Biochemist: The target is POP5, a ribonuclease P/MRP subunit from Schizosaccharomyces: MVRFKSRYLLFEVLYPEAKEFFDYPTIPSDSSITTSSLSKIIRTMVAENFGDVGIGKVASSLTVKYFSPNTSTGILRVSRQHFRLAWAALVLIRELYGKPVIIRVVRVSGTIKKAELAAIERNKSEIHNISLMDEPIEV

The starting minibinder has 66 residues: DKEERERLLRALRQLQDHAAYLANYLANNKDGGMSDSEYDFFIANIKDIMELIPDIRDILDDDDDQ

In silico complex, binder last:
Amino acid sequence: MVRFKSRYLLFEVLYPEAKEFFDYPTIPSDSSITTSSLSKIIRTMVAENFGDVGIGKVASSLTVKYFSPNTSTGILRVSRQHFRLAWAALVLIRELYGKPVIIRVVRVSGTIKKAELAAIERNKSEIHNISLMDEPIEV
Amino acid sequence: DKEERERLLRALRQLQDHAAYLANYLANNKDGGMSDSEYDFFIANIKDIMELIPDIRDILDDDDDQ
């Protein structure tokens, strides 16, 4: 029984109360937000909304592989079987670090490379900076 | 388990409320300079959330496949 199959959720964090909100499709996040802190927040949302059953289905596979505060774009790895629980958990996050947010999943991919390509296509100028600063993760 | 089922039903209601929030947000901000591309992504996001609801509900109702 092999557990190689993952899904990669490309997600964006929107700040609907920022005064630039409709001037730019993506507004920068707090620079202190990390993949580790986001992974913990998402796991907490799964546990709070779906209980021990939900967290048991996703906990070992759920990891934020990438997040750029500058573009507010991230990639969440989760099992193929239960990625919709993680998707729901993302959507149910209403606040990050004291600011109201809307988190949306913009692409679901079978490999991290496809998720990276989708991110590049959505935010070309910001993604060029990501590529120079952060290495993509090969799975 | 009854408590787990009630928690999951509340989560489904919260997803539905979030979709409604986004729809109202979009309607109230149509004058705010939103690009066509951003409008389309809000619409797609609302549809995606509505599609999650039956999938999560199937987890609640399916004793065999959890």
């Amino acid at each position: 029984m092999v557990r190689f199959k993952s899904r990669y959720l490309l997600f964006e964090v929107l700040y609907p109360e920022a005064k630039e909100f409709f001037d730019y499709p993506t507004i920068p996040s707090d620079s202190s937000i990390t993949t580790s802190s986001l992974s913990k927040i998402i796991r907490t949302m799964v546990a709070e909304n779906f209980g021990d059953v939900g967290i048991g289905k996703v906990a070992s596979s759920l990891t934020v592989k990438y997040f750029s505060p500058n573009t507010s774009t991230g990639i969440l790895r989760v099992s193929r079987q239960h990625f919709r629980l993680a998707w729901a958990a993302l959507v149910l996050i209403r606040e990050l670090y004291g600011k109201p947010v809307i988190i949306r999943v913009v692409r679901v991919s079978g490999t991290i490379k496809k998720a990276e390509l989708a991110a590049i296509e959505r935010n070309k100028s910001e993604i060029h900076n990501i590529s120079l600063m952060d290495e993509p993760i090969e799975v | 388990d009854k408590e787990e089922r009630e928690r999951l039903l509340r989560a489904l209601r919260q997803l539905q409320d979030h979709a409604a929030y986004l729809a109202n947000y979009l309607a109230n901000n149509k004058d705010g300079g939103m690009s066509d591309s951003e409008y389309d992504f809000f619409i797609a996001n609302i549809k995606d959330i509505m599609e999650l609801i039956p999938d999560i509900r199937d987890i609640l109702d399916d004793d065999d496949d959890q």

Where do they meet?

Structural biologist: The binder's two helices cover a helical patch around target Phe50, Ala88 and Val91, strands bearing Ile102 and Arg104, and the rings of Phe21 and Phe22. These structures are models, and the binding effects estimated from them have not been tested experimentally.

Biochemist: Does the first round's change, L52F, give the target a stronger partner?

Structural biologist: No, a far weaker one is predicted. Binder Leu52, in helix 2, packs against target Arg84, Trp87 and Ala88. Phenylalanine yields no reliable pose, perhaps because its ring is too bulky.

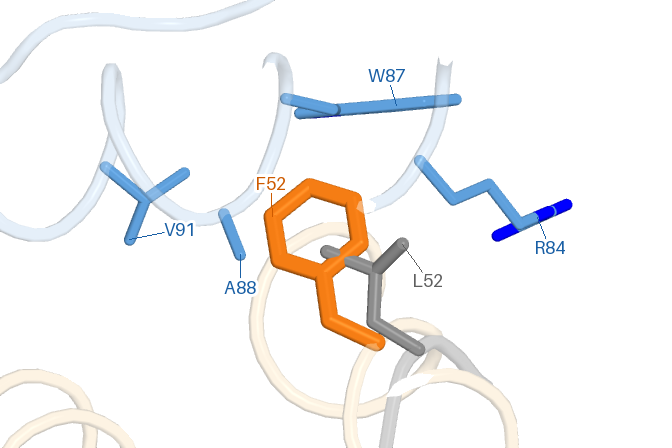
L52F beside target Arg84, Trp87, Ala88 and Val91, with the old side chain gray, the new orange and the target's residues blue. Throughout, dashed lines are the polar contacts of just the one model drawn; the text goes by what most predictions agree on, which may be fewer bonds.

Biochemist: Does A11I raise, lower or preserve binding?

Structural biologist: It lowers predicted binding sharply. Binder Ala11, in helix 1, rests against target Asn49 and Phe50. Isoleucine leaves the placement uncertain; its branch near the backbone may fit badly.

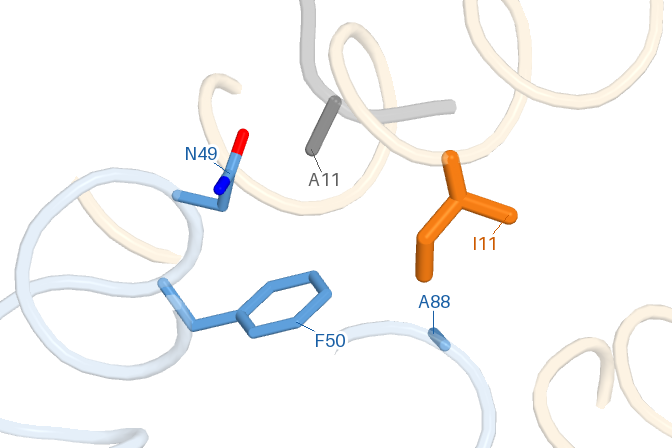
A11I, laid onto the earlier pose, beside target Asn49, Phe50 and Ala88.

Biochemist: Would L52V make the binder better?

Structural biologist: Probably not; it looks far worse, again without a dependable pose. Valine may be too short to reach target Trp87 and its neighbors. With both larger and smaller replacements losing, leucine's shape seems important.

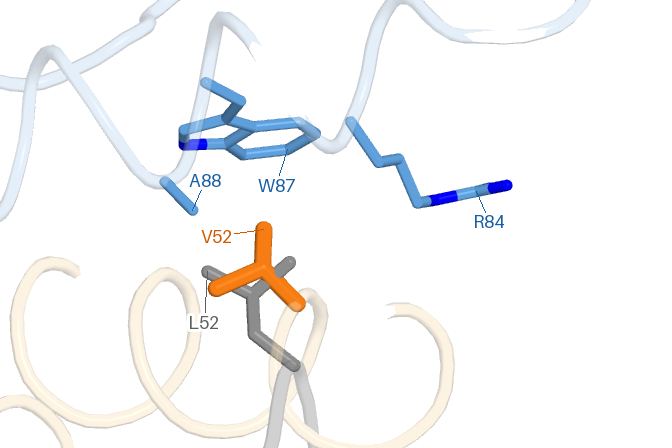
L52V beside target Arg84, Trp87 and Ala88.

Biochemist: Is A11S deleterious?

Structural biologist: No, it is predicted to be neutral. Serine keeps alanine's packing and hydrogen-bonds to target Asn49, including its backbone. Those bonds may only repay the cost of taking the hydroxyl out of water.

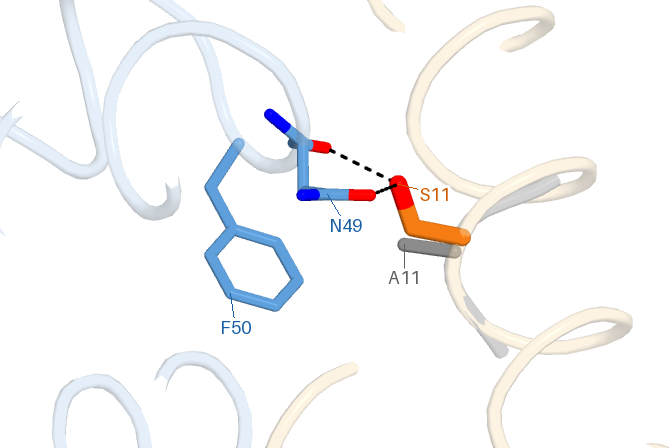
A11S beside target Asn49 and Phe50.

Biochemist: Is F41Y a help, a hindrance or neither?

Structural biologist: Neither, in the model. Binder Phe41, in helix 2, lies against target Arg104 and Arg122. Tyrosine trades Arg122 for Leu14 and hydrogen-bonds to target Glu12, without net benefit. The starting design remains the running best.

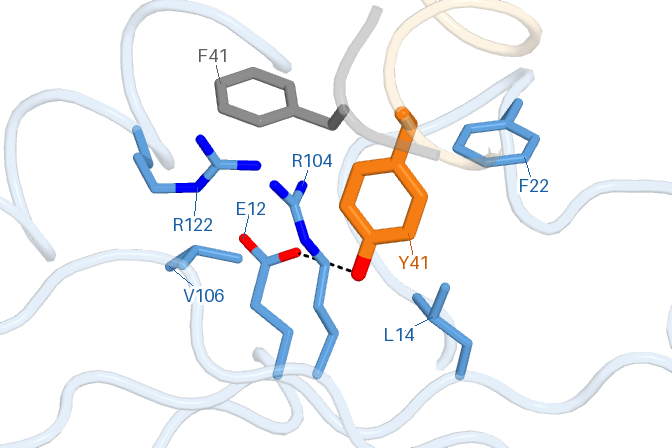
F41Y among target Glu12, Leu14, Arg104 and Arg122.

Biochemist: Does E38V make a stronger partner?

Structural biologist: Yes, a stronger one is predicted. Binder Glu38, in helix 2, only grazes target Pro25 and Arg104, whereas valine nestles against Phe21, Phe22 and Pro25. Binder Ser35 also gains hydrogen bonds to the target's Phe22 backbone. A nonpolar side chain probably suits these rings better than a charge. E38V joins the running best.

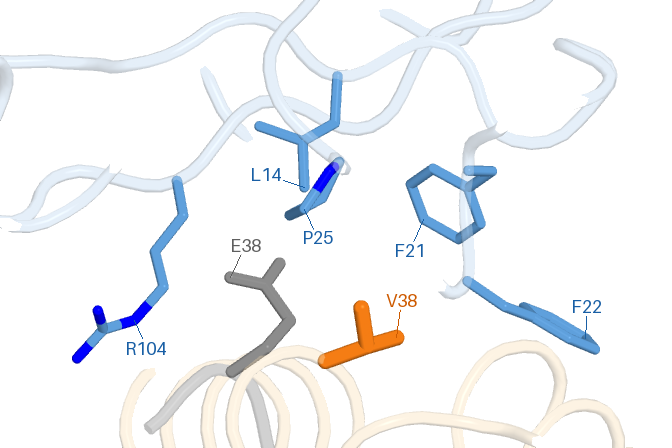
E38V beside target Phe21, Phe22, Pro25 and Arg104.

Biochemist: Consider L8Y with F41W. What happens to binding?

Structural biologist: The pair raises it, by prediction. Binder Leu8, in helix 1, has no consistent contact in the running best, while tyrosine reaches target Phe50. Tryptophan keeps phenylalanine's contacts with target Leu14, Ile102 and Arg104, adds Pro25 and hydrogen-bonds to Glu12. Both changes carry forward, though this round cannot divide the credit.

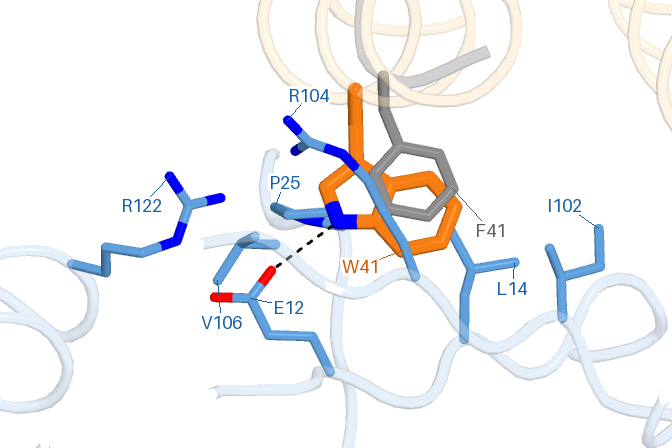
F41W among target Glu12, Leu14, Pro25, Ile102 and Arg104.

Biochemist: Would I56F improve the binder?

Structural biologist: Probably not; it looks much worse. Binder Ile56, in helix 2, touches target Arg84 and Leu85. Phenylalanine exchanges Leu85 for Phe50, while binder Ile59 loses Leu85 and binder Arg7 and Ala11 lose target Asn49. The ring may push its neighbors away.

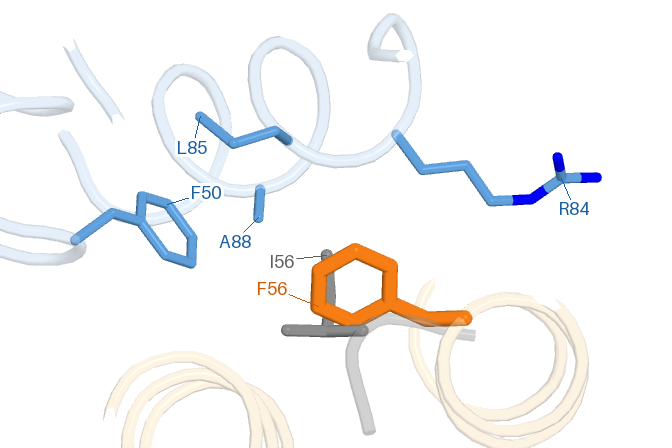
I56F beside target Phe50, Arg84 and Leu85.

Biochemist: Is A11L harmful?

Structural biologist: No, it is modeled as neutral. Leucine keeps target Asn49 and Phe50 and adds Ala88, while binder Leu15 and Ile49 lose target Val91. Since leucine fits, isoleucine's earlier trouble may be branching rather than size, although the surrounding binder now differs.

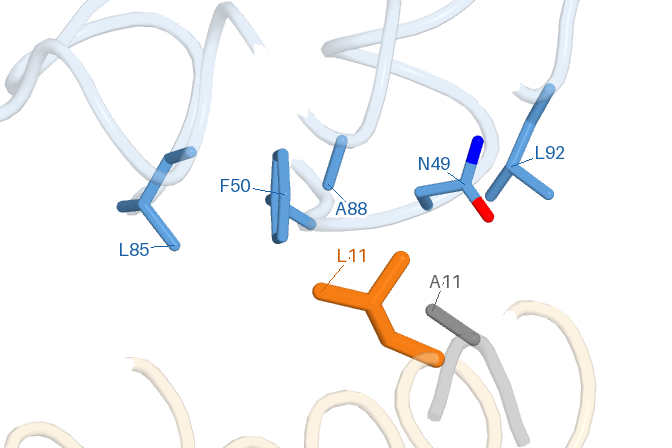
A11L beside target Asn49, Phe50 and Ala88.

Biochemist: What is your verdict on H18R?

Structural biologist: A predicted help. Binder His18, in helix 1, leans on target Val91. Arginine hydrogen-bonds to the backbone of target Val91, Ile93 and Val101, and binder Asn45 gains a bond to the target's Ile103 backbone. Arginine's reach and multiple donors apparently outweigh the like charge of target Arg94 nearby. H18R enters the running best.

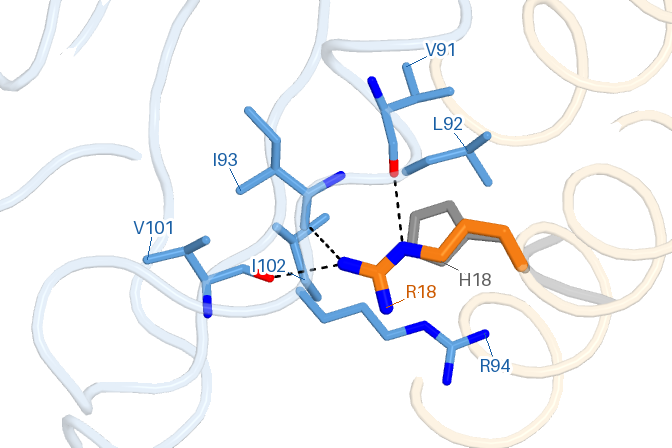
H18R beside target Val91, Ile93, Arg94 and Val101.

Biochemist: On this background, does I56F make a stronger partner?

Structural biologist: No, a much weaker one is expected. Phenylalanine keeps target Arg84 and Leu85 and adds Phe50 and Ala88. Yet binder Ile59 again loses Leu85, and binder Arg7 loses target Asn49 and Phe50. The ring's gains seem to come at its neighbors' expense.

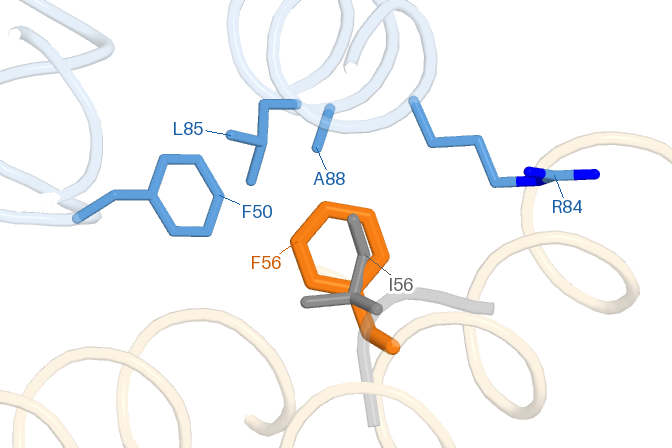
I56F among target Phe50, Arg84, Leu85 and Ala88.

Biochemist: How do Y21W and D55H together affect binding?

Structural biologist: They preserve it, in the model. Either ring at binder position 21, in helix 1, rests on target Ile102. In helix 2, histidine retains aspartate's packing against target Arg84 but forfeits the salt bridge. That bridge may be dispensable, unless the changes offset each other.

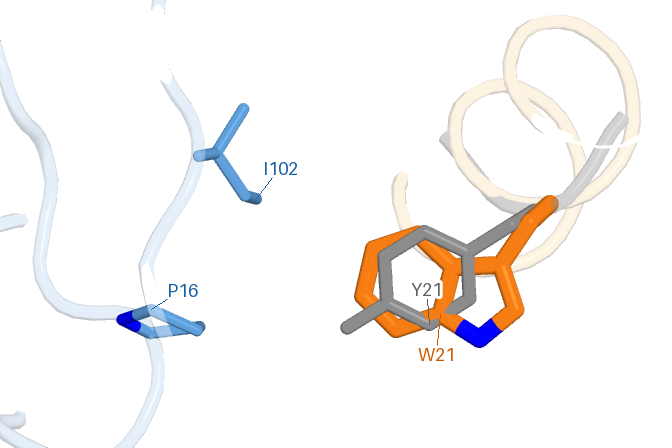
Y21W beside target Pro16 and Ile102.

Biochemist: Would E4Y be an improvement?

Structural biologist: Probably not; it looks unchanged. Glutamate and tyrosine both touch target Val53 from the start of helix 1, so the ring finds no new partner.

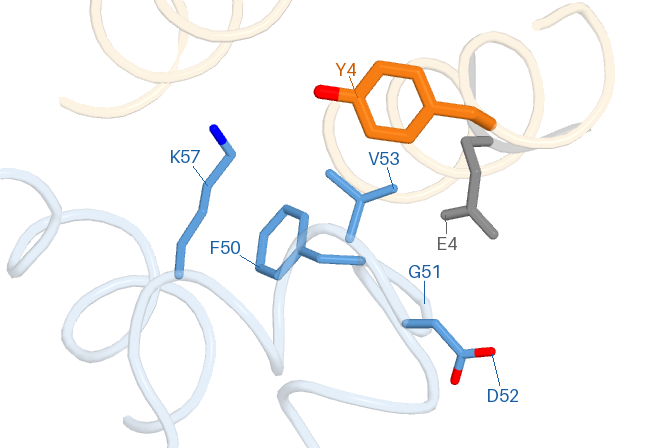
E4Y near target Val53 and Lys57.

Biochemist: Is R7I with L22K deleterious?

Structural biologist: Yes, severely so in the prediction. Binder Arg7 spans target Asn49, Phe50 and Gly51; the shorter isoleucine misses Asn49. Further along helix 1, lysine keeps leucine's contact with target Ile102 but brings charge to a nonpolar surface, and binder Tyr21 loses Ile102. Either change could be responsible.

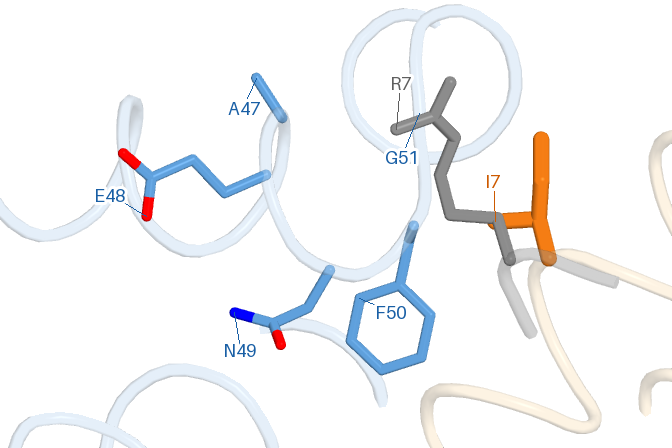
R7I beside target Asn49, Phe50 and Gly51.

Biochemist: Does N45D help, hinder or neither?

Structural biologist: It is a large predicted hindrance. Binder Asn45, in helix 2, hydrogen-bonds to the backbone of target Ile103 and packs against Arg104. Aspartate keeps only the packing. It lacks asparagine's amide donor, which probably matters more than any attraction to the arginine.

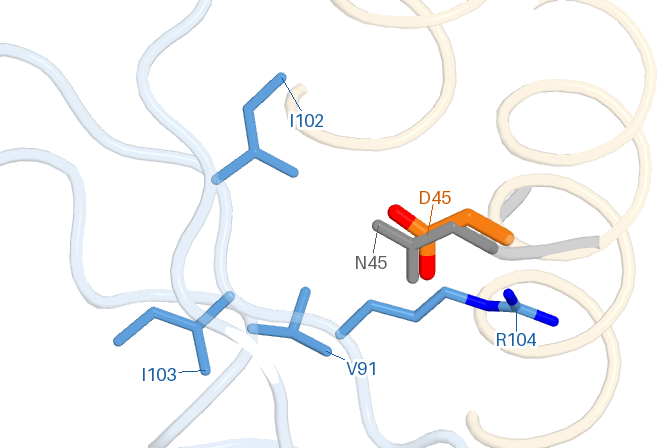
N45D beside target Ile103 and Arg104.

Biochemist: Does Y8K yield a stronger partner?

Structural biologist: No, an equivalent one is predicted. Lysine gives up tyrosine's contact with target Phe50, which binder Ile56 and Leu60 now touch. This suggests that Trp41 supplied most of the earlier paired gain.

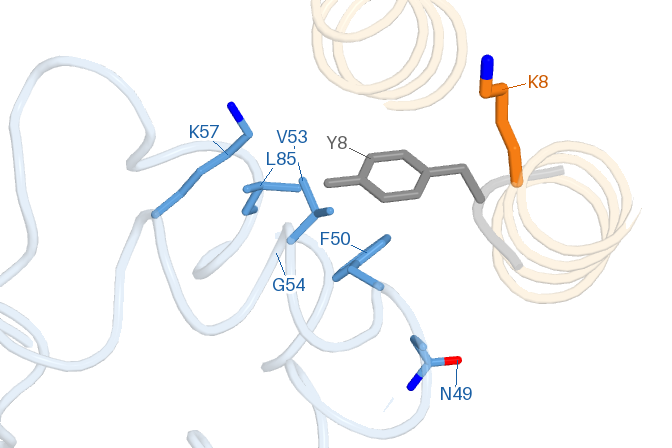
Y8K near target Phe50, Val53 and Lys57.

Biochemist: Do N29F and W41I together raise, lower or preserve binding?

Structural biologist: They lower predicted binding. Binder position 29, in helix 1, touches target Phe22 either way. Isoleucine at 41 keeps target Pro25 and Arg104 but loses Leu14, Ile102 and the Glu12 hydrogen bond. That makes it the likelier cause, though it isn't isolated.

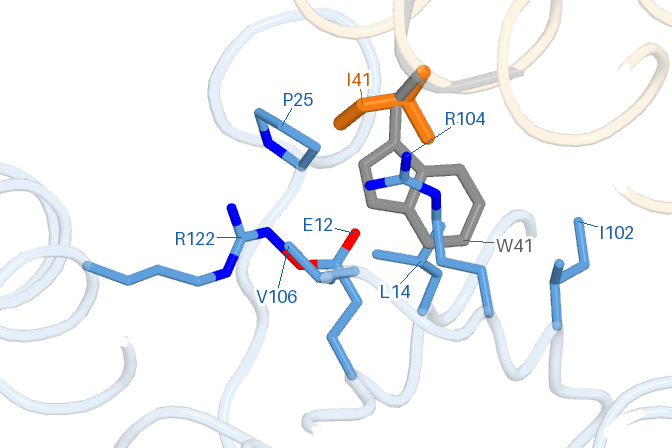
W41I among target Glu12, Leu14, Pro25, Ile102 and Arg104.

Biochemist: Would F42W make the binder better?

Structural biologist: Probably not; it looks far worse. Both rings touch target Leu14, Phe21 and Ile102 from helix 2. However, binder Val38 loses target Pro25, and binder Asn45 loses its bond to the target backbone, suggesting that the larger ring nudges the helix.

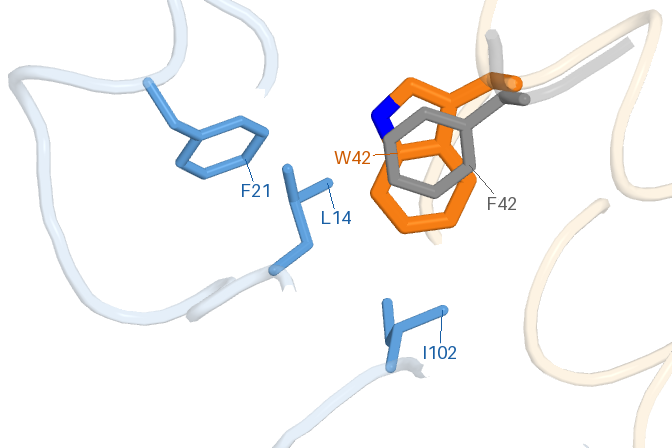
F42W beside target Leu14, Phe21 and Ile102.

Biochemist: Is G33W with W41N damaging?

Structural biologist: Yes, the predicted loss is large. Binder Gly33, in the connecting loop, hardly meets target Phe22; tryptophan there reaches Tyr24. Asparagine at 41 abandons tryptophan's packing and Glu12 bond, merely brushing target Arg104 and Arg122. Binder Ser35 also loses its bonds to target Phe22. The missing ring and a stiffer loop could both contribute.

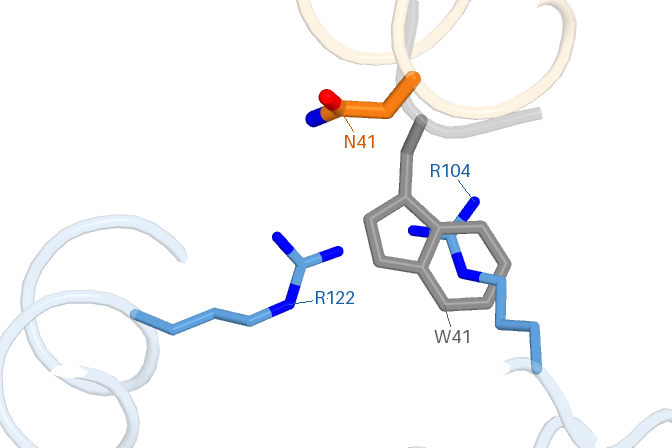
W41N near target Arg104 and Arg122, with the old binder laid onto the new pose.

Biochemist: Which design is best overall?

Structural biologist: The one carrying L8Y, H18R, E38V and F41W, predicted to bind far better than the start: DKEERERYLRALRQLQDRAAYLANYLANNKDGGMSDSVYDWFIANIKDIMELIPDIRDILDDDDDQ

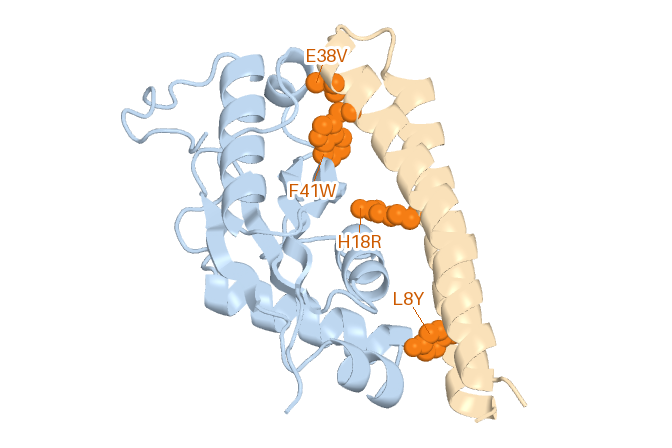
The final complex, with the target pale blue, the binder pale orange and the changed side chains as orange spheres.

Biochemist: What does this target want from a binder?

Structural biologist: The predictions favor a compact nonpolar residue at binder position 38 against target Phe21, Phe22 and Pro25. Beside it they favor phenylalanine at 42 and probably tryptophan at 41, covering the target's strands and reaching Glu12. Binder Arg18 and Asn45 supply hydrogen-bond donors for the target's backbone, while binder Leu52 and Ile56 fit the helical patch around target Arg84.

Binder positions 4 and 8 seem tolerant, and 11 accepts alanine, serine or leucine. The models argue against isoleucine at 11, aspartate at 45, valine at 52 and extra bulk at 42, 52 or 56. With less certainty, because those changes come in pairs, they also favor keeping binder Arg7, Leu22 and the ring at 41.